A tyrosine on a β-strand, offering both an aromatic face and a hydroxyl group, is the most distinctive residue of this site on a DUF4258 domain-containing protein from Corynebacterium. The binder is a nanobody (VHH), and both chains are numbered sequentially. All structures and binding effects described here are computed, not measured, and may be mistaken.

Target sequence: MELSISPHARARMEQRGVTEQEIVETLSNPDLTRPGNKPDRTIYERNIGKIVCVVTVDQTNPLVIVSAWKKN

Starting nanobody: QVQLVESGGGPVEAGGSLRLSCAASGRISPRLDLAWFRQAPGKEREFLSVLHWPTGIASIADSVKGRFTMSRDPAKITVYLQMNGLKPEDTAVYYCAADSGYGSRNFKDLSGYHDWGQGTQVTVSS

This is the structural model for those sequences.
Amino acid sequence: MELSISPHARARMEQRGVTEQEIVETLSNPDLTRPGNKPDRTIYERNIGKIVCVVTVDQTNPLVIVSAWKKN
Amino acid sequence: QVQLVESGGGPVEAGGSLRLSCAASGRISPRLDLAWFRQAPGKEREFLSVLHWPTGIASIADSVKGRFTMSRDPAKITVYLQMNGLKPEDTAVYYCAADSGYGSRNFKDLSGYHDWGQGTQVTVSS
Repeated sequence: MELSISPHARARMEQRGVTEQEIVETLSNPDLTRPGNKPDRTIYERNIGKIVCVVTVDQTNPLVIVSAWKKN
Repeated sequence: QVQLVESGGGPVEAGGSLRLSCAASGRISPRLDLAWFRQAPGKEREFLSVLHWPTGIASIADSVKGRFTMSRDPAKITVYLQMNGLKPEDTAVYYCAADSGYGSRNFKDLSGYHDWGQGTQVTVSS
């Protein structure tokens, strides 16, 4: 799966301790989907030790990643 | 509201493969989820897989991971279930299901899907 992550988003993810590998793991078999804050945003969640949340933009190829964080 | 038509079922020998198709039409939500379930005789409907149409990202049940793969045709609203290494235990009616909701939910739960196909029979002989 090809991902598109801007330098700004990449810097924020690094600050939060979310790796690209964890993003890929989350998107490869999510536990949960929910709508994001904008009409074309979707949030995917997966528990891979901590719950990783990934925000994607609908209908993009490469898949655009806007944000990611960990819960708990 | 969403019409679903499954195809590709039938008899198959153990160890064989089938590809099921589900074509969706009607009032298609931008948040469409398409799922596969199956029901063996005397058993409850079992979740197999779901695909979130806007992103093409899929989830698949642990019980069939490695044997079953969900995919889509991006040119039309159609999803597939590729079934490899079929066993007699896979004998069931296979259903396509759709939901167009936006909220958090357990996508493995039957009650979240409001539109269903009529099902296609898969029969695996030994």

Initially, the binder's CDR2 lies against that tyrosine, Y44, and the target's L27, P30 and L63, while CDR3 follows the target strand from D31 to P35. Replacements always refer to the binder, and the starting nanobody is the first working design.

## Trial 1: P54F/S59R

In CDR2, P54 rests on the target's D58 and shares a backbone hydrogen bond with Q59, while S59 bonds to the target's P30 backbone. Replacing both is predicted to weaken binding. No reliable pose emerges, perhaps because the larger side chains crowd these close approaches.

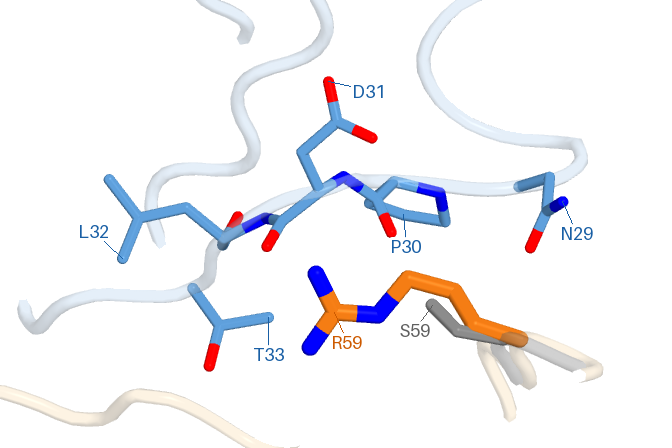
S59R placed on the earlier pose near target N29, P30 and D31, with the old side chain gray, the new one orange and target residues blue. Throughout, dashed lines are the polar contacts of just the one model drawn; the text goes by what most predictions agree on, which may be fewer bonds.

## Trial 2: T55D/F107Q

T55 hydrogen-bonds to the target's Y44 and touches L63; F107, in CDR3, covers the target's D31 and L32. Predicted affinity decreases. The placement becomes uncertain, but putting more polar groups against partly hydrophobic surfaces is a plausible cost.

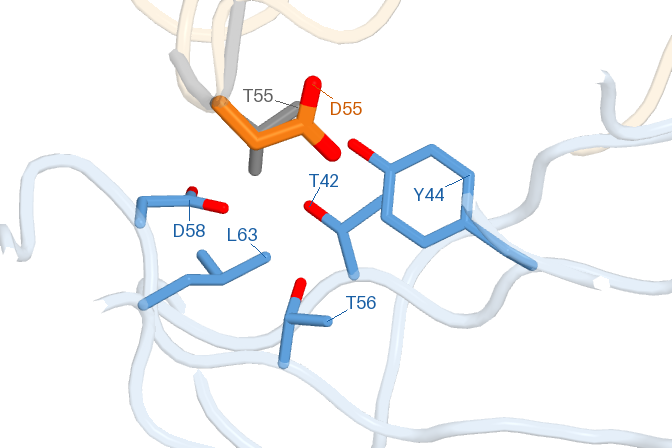
T55D placed on the earlier pose near target Y44, D58 and L63.

## Trial 3: R31N/S104D

R31 in CDR1 has no consistent target contact, and S104 in CDR3 only grazes the target's T33 and R34. The modelled interaction gets weaker. There is no dependable pose, and such sparse original contacts do not explain the loss.

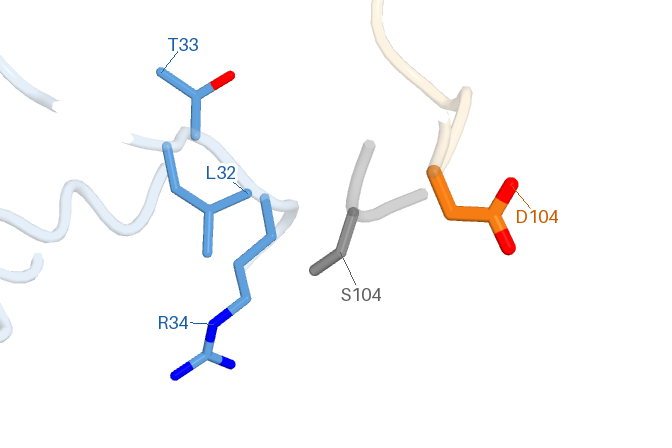
S104D placed on the earlier pose beside target L32, T33 and R34.

## Trial 4: H52I/Y102K

H52 in CDR2 hydrogen-bonds to the target's T42, and Y102 in CDR3 lies on its P35. Predicted affinity increases, and this becomes the working design. I52 packs against the target's Y44, while K102 scarcely reaches P35. The binder's S59 gains contacts with target N29 and P30, although P54 loses its hold on D58 and Q59. Hydrophobic contact with the tyrosine may outweigh the lost bonds, but neither replacement is tested alone.

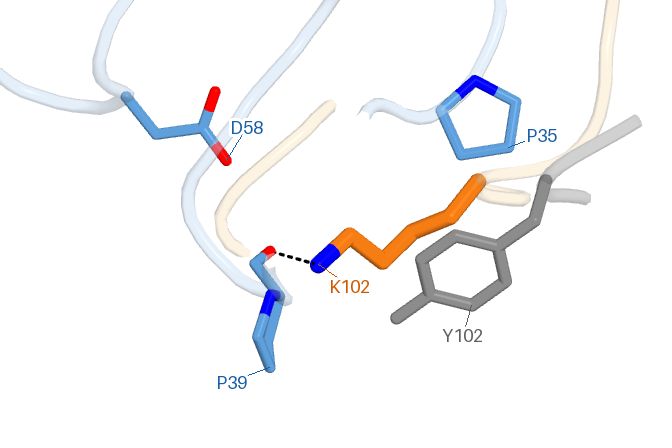
Y102K with target P35, P39 and D58.

## Trial 5: G103K/R105S/F107N

Within CDR3, G103 brushes the target's P35, R105 pairs backbones with T33, and F107 covers target P30 through T33 while bonding to the D31 backbone. Here the modelled interaction gets much weaker. No trustworthy pose remains; losing the phenyl ring's nonpolar cover is one possible cause.

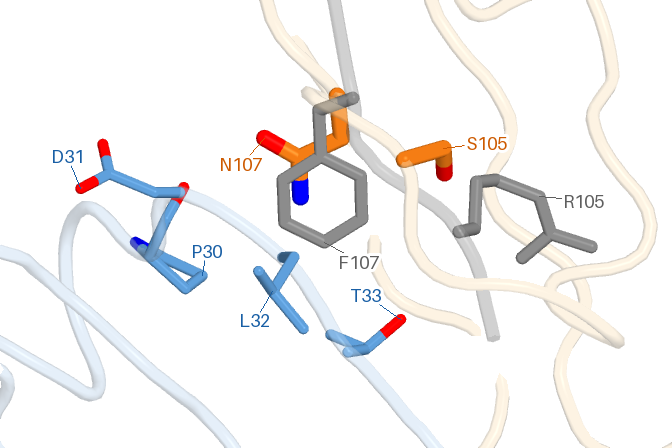
F107N and R105S beside target P30, D31, L32 and T33.

## Trial 6: D33V/I57E/G103K/S104L

I57 in CDR2 sits against the target's L27, P30 and Y44, and S104 against R34. The binder's D33 and G103 lightly touch target T33 and P35, respectively. These replacements are predicted to weaken binding greatly. The pose is unresolved, though a carboxylate on the hydrophobic patch under position 57 is a likely liability.

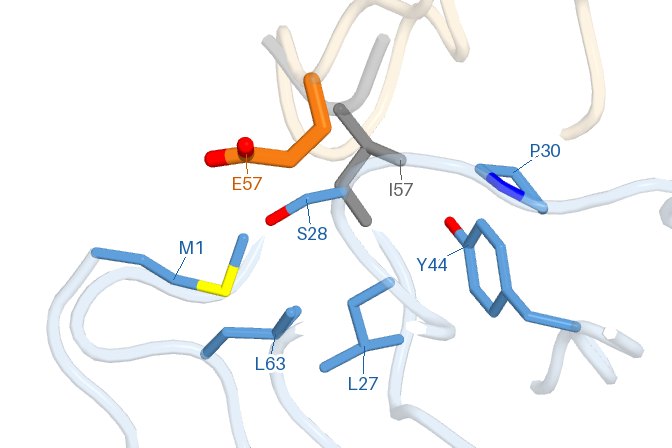
I57E among target M1, L27, P30, Y44 and L63.

## Trial 7: P54I/I57E/S59R/R105T

P54 now just grazes the target's Q59, I57 covers the hydrophobic patch, S59 bonds to target N29 and P30, and R105 pairs with the T33 backbone. Predicted affinity decreases sharply. No credible pose is found. Both I57E and S59R have appeared in earlier losses, which casts suspicion on them without isolating either.

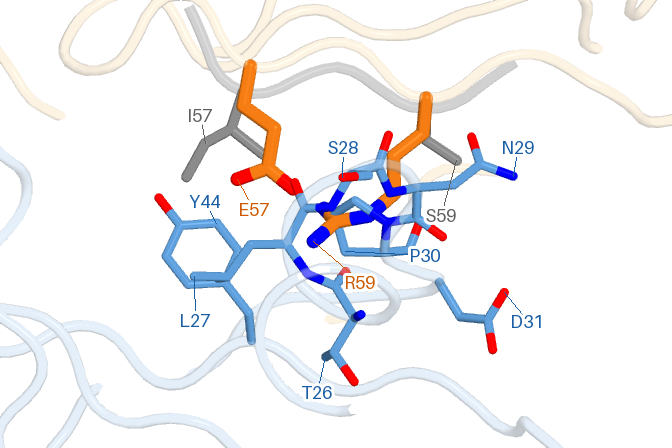
I57E and S59R placed on the earlier pose near target L27, N29, P30 and Y44.

## Trial 8: S59E/F107Y

S59 fits against the target's N29 and P30, and F107 spans the adjoining strand. With both replaced, the modelled interaction gets far weaker. The geometry is uncertain, but glutamate may be too long for the serine's place, or the added hydroxyl at 107 poorly accommodated.

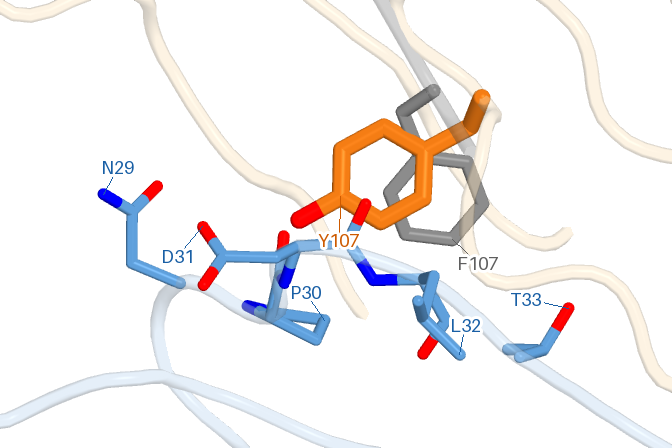
F107Y placed on the earlier pose along target N29 to T33.

## Trial 9: P54A/R105I

P54 makes only glancing contact with the target's Q59, and R105 holds T33 through its backbone. This pair is predicted to strengthen binding and is carried forward. A54 restores packing on target D58 and the backbone bond with Q59, while I105 keeps the T33 pairing. Alanine may let CDR2 settle closer, and isoleucine favors extended backbones, which could suit pairing along a strand.

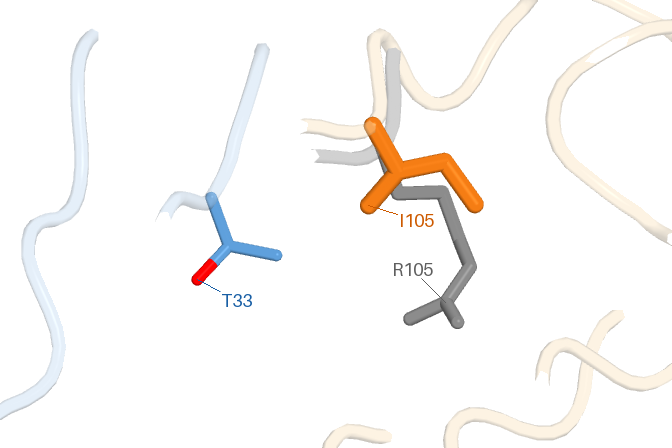
R105I beside target T33.

## Trial 10: T55S/I57L/S104R/F107P

T55 bonds to the target's Y44, and I57 touches L27, P30, Y44 and L63. S104 skims the target strand, where F107 packs and bonds to D31. Predicted affinity decreases. S55 keeps the Y44 bond, but L57 loses target P30 and Y44, and R104 approaches the like-charged R34. P107, lacking an amide hydrogen, loses the D31 bond. Any of these losses or the repulsion could contribute.

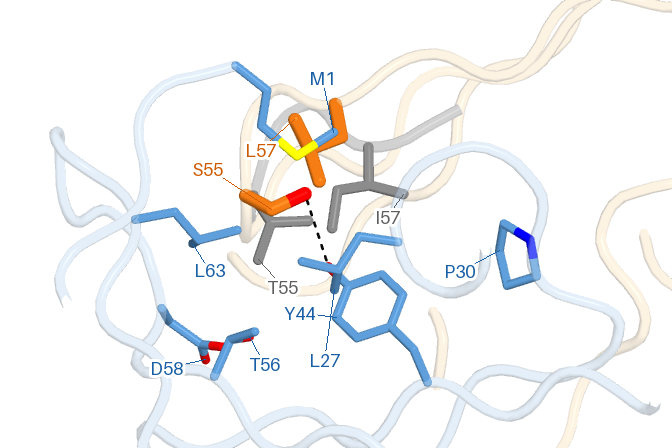
I57L and T55S near target M1, L27, Y44 and L63.

## Trial 11: T55V/N106R

T55 contacts the target's Y44 and L63, while N106 in CDR3 hardly meets target D31 and L32. The modelled interaction gets stronger, so both replacements stay. R106 lies on the target's L32, probably using its long aliphatic stem. V55 gives up the Y44 bond and most of its packing, and A54 loses its target contacts, so the arginine is the more apparent, though unproven, source of the gain.

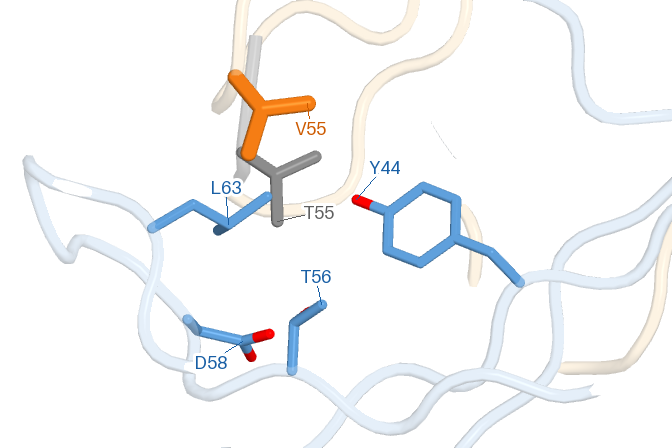
T55V near target Y44, D58 and L63.

## Trial 12: W53R/V55S/S104E/F107V

W53 in CDR2 has no steady partner, V55 grazes the target's Y44 and L63, S104 skims the strand, and F107 covers target P30 through T33. Predicted affinity increases, giving a new working design. R53 just reaches target Q59, and S55 packs on Y44 and L63, bonding to Y44 through its own backbone. E104 lies on target L32 and R34, where its negative charge may help. V107 retains target P30 and the D31 backbone bond, so an aromatic ring appears dispensable there.

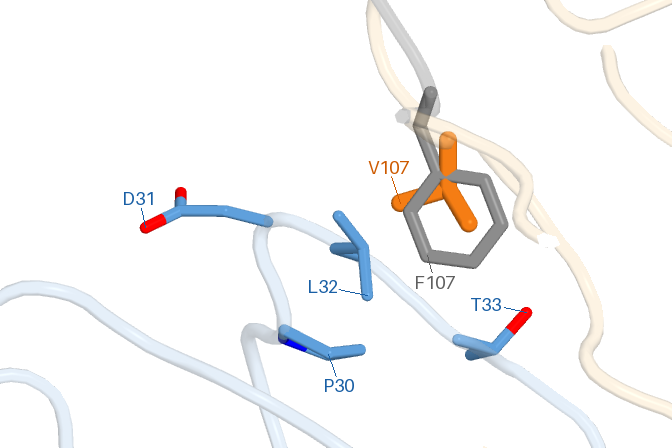
F107V against target P30, D31, L32 and T33.

## Trial 13: I57T/G103T

I57 now rests on the target's M1 and L27, and G103 lightly meets T33 through P35. The changes are predicted to weaken binding. T57 has no lasting contact, T103 adds little, and the binder's I52 leaves target Y44. Lost hydrophobic packing is the likeliest reason.

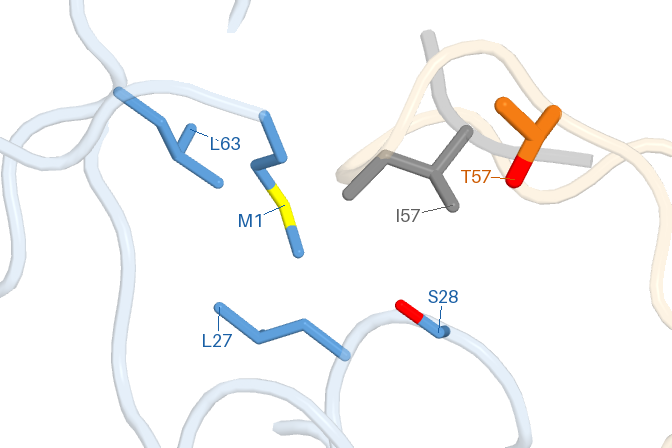
I57T near target M1, L27, S28 and L63.

## Trial 14: P30A/V107N

The binder's P30, in CDR1, bonds through its backbone to the target's Q59; V107 packs on the target's P30 and D31. The modelled interaction gets weaker. A30 keeps its bond, and N107 adds hydrogen bonds to target L32 and T33 but leaves P30. The binder's I52 and S55 also lose contacts with Y44. The new polar bonds apparently fail to repay these losses.

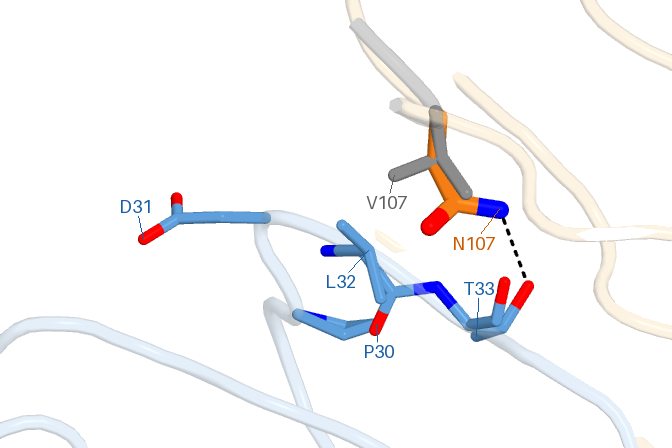
V107N beside target P30, D31, L32 and T33.

## Trial 15: E104D/R106S

E104 lies across the target's L32 and R34, and R106 also covers L32. Shortening both brings a large decrease in predicted affinity. D104 scarcely reaches the leucine, S106 instead bonds to the target's D31 backbone, and I105 loses its pairing with T33. Since aspartate preserves the charge, side-chain reach probably matters here.

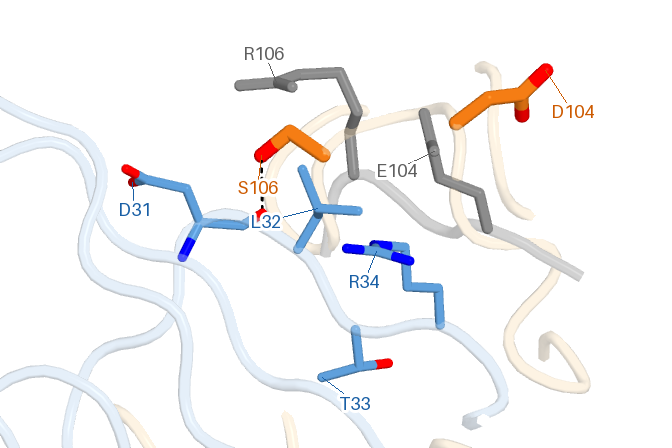
E104D and R106S along target D31 to R34.

## Trial 16: A58I/L110P

A58 in CDR2 grazes the target's S28, and L110 in CDR3 has no regular contact. Predicted affinity is essentially unchanged, and the working design stays as it is. I58 and P110 engage the target no more than their predecessors, and gains and losses elsewhere seem to balance.

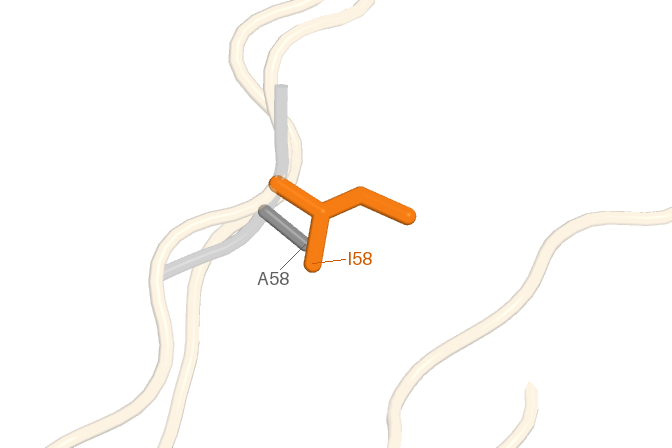
A58I, with no target residue close enough to be drawn.

## Trial 17: P30G/G103R/H114G

The binder's P30 bonds to the target's Q59, G103 skims T33 through P35, and H114 in CDR3 makes no sustained contact. Together the replacements are predicted to strengthen binding, and they are kept. Neither glycine engages the target, while R103 packs on its P35 despite the nearby positive R34. That packing may help, but lysine here accompanied losses in other combinations, and the contacts do not fully explain the gain.

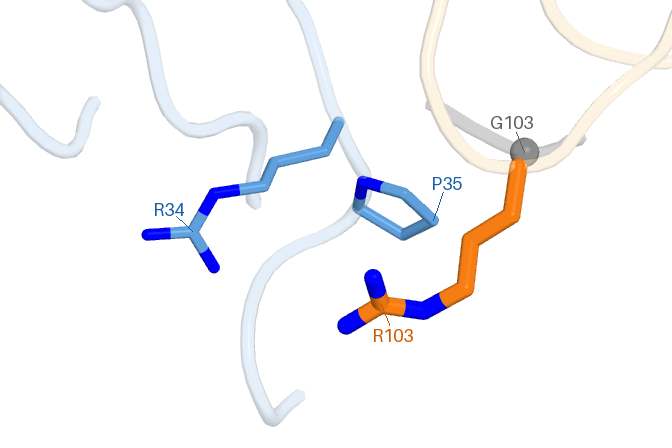
G103R beside target R34 and P35.

## Trial 18: L32F/A54P/R103Y/I105R

The binder's L32, in CDR1, has no steady contact. A54 packs on target T42 and D58 and bonds to Q59, R103 covers P35, and I105 pairs with T33. The modelled interaction gets much weaker. F32 remains unengaged, P54 shifts to target Y44 and L63, Y103 hardly touches P35, and R105 keeps the backbone pairing. With S55 losing Y44 and I57 losing L27, a displaced CDR2 is a plausible cause.

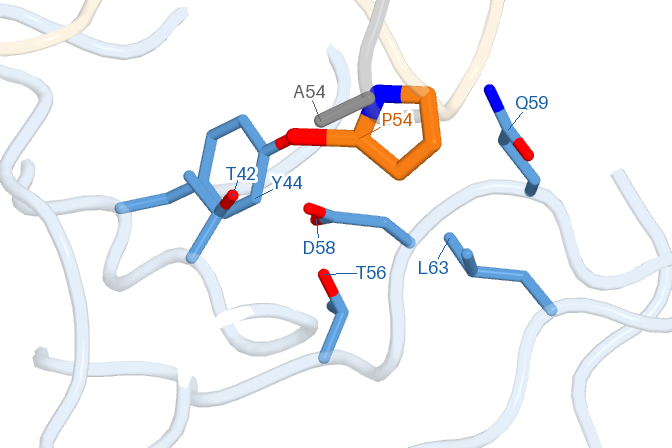
A54P near target T42, Y44, D58, Q59 and L63.

## What the target asks of a binder

The best design overall comes from trial 17. Its predicted affinity is far higher than that of the starting nanobody, and its interface is modelled with confidence.

Final nanobody: QVQLVESGGGPVEAGGSLRLSCAASGRISGRLDLAWFRQAPGKEREFLSVLIRASGIASIADSVKGRFTMSRDPAKITVYLQMNGLKPEDTAVYYCAADSGKREIRVKDLSGYGDWGQGTQVTVSS

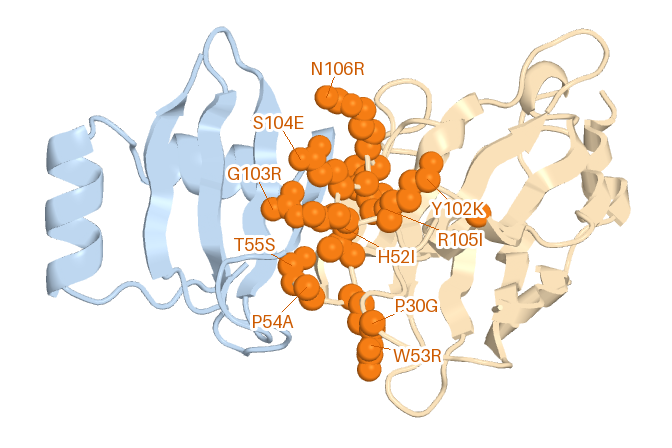
The final complex, with the target pale blue, the binder pale orange and side chains that differ from the start as orange spheres.

In CDR2, the predictions favor isoleucine at 52 against the target's P30 and Y44, and isoleucine at 57 against M1 and L27. Small residues suit the positions around them: alanine at 54 by target D58 and Q59, serine at 55 on Y44, and serine at 59 by S28.

In CDR3, they favor the β-branched I105 and V107, whose backbones pair with the target's T33 and D31. Long side chains complete this surface, with E104 on target L32 and R34, R106 on L32 and, less certainly, R103 on P35. The binder's unchanged K108 bonds to target N29 and forms a salt bridge with D31.

The predictions argue against bulk at 54 or 59, polar or charged residues at 57, proline or polar residues at 107, and shortening 104 and 106 together. Because every trial combines replacements, these preferences are inferences about groups of changes rather than established effects of single residues.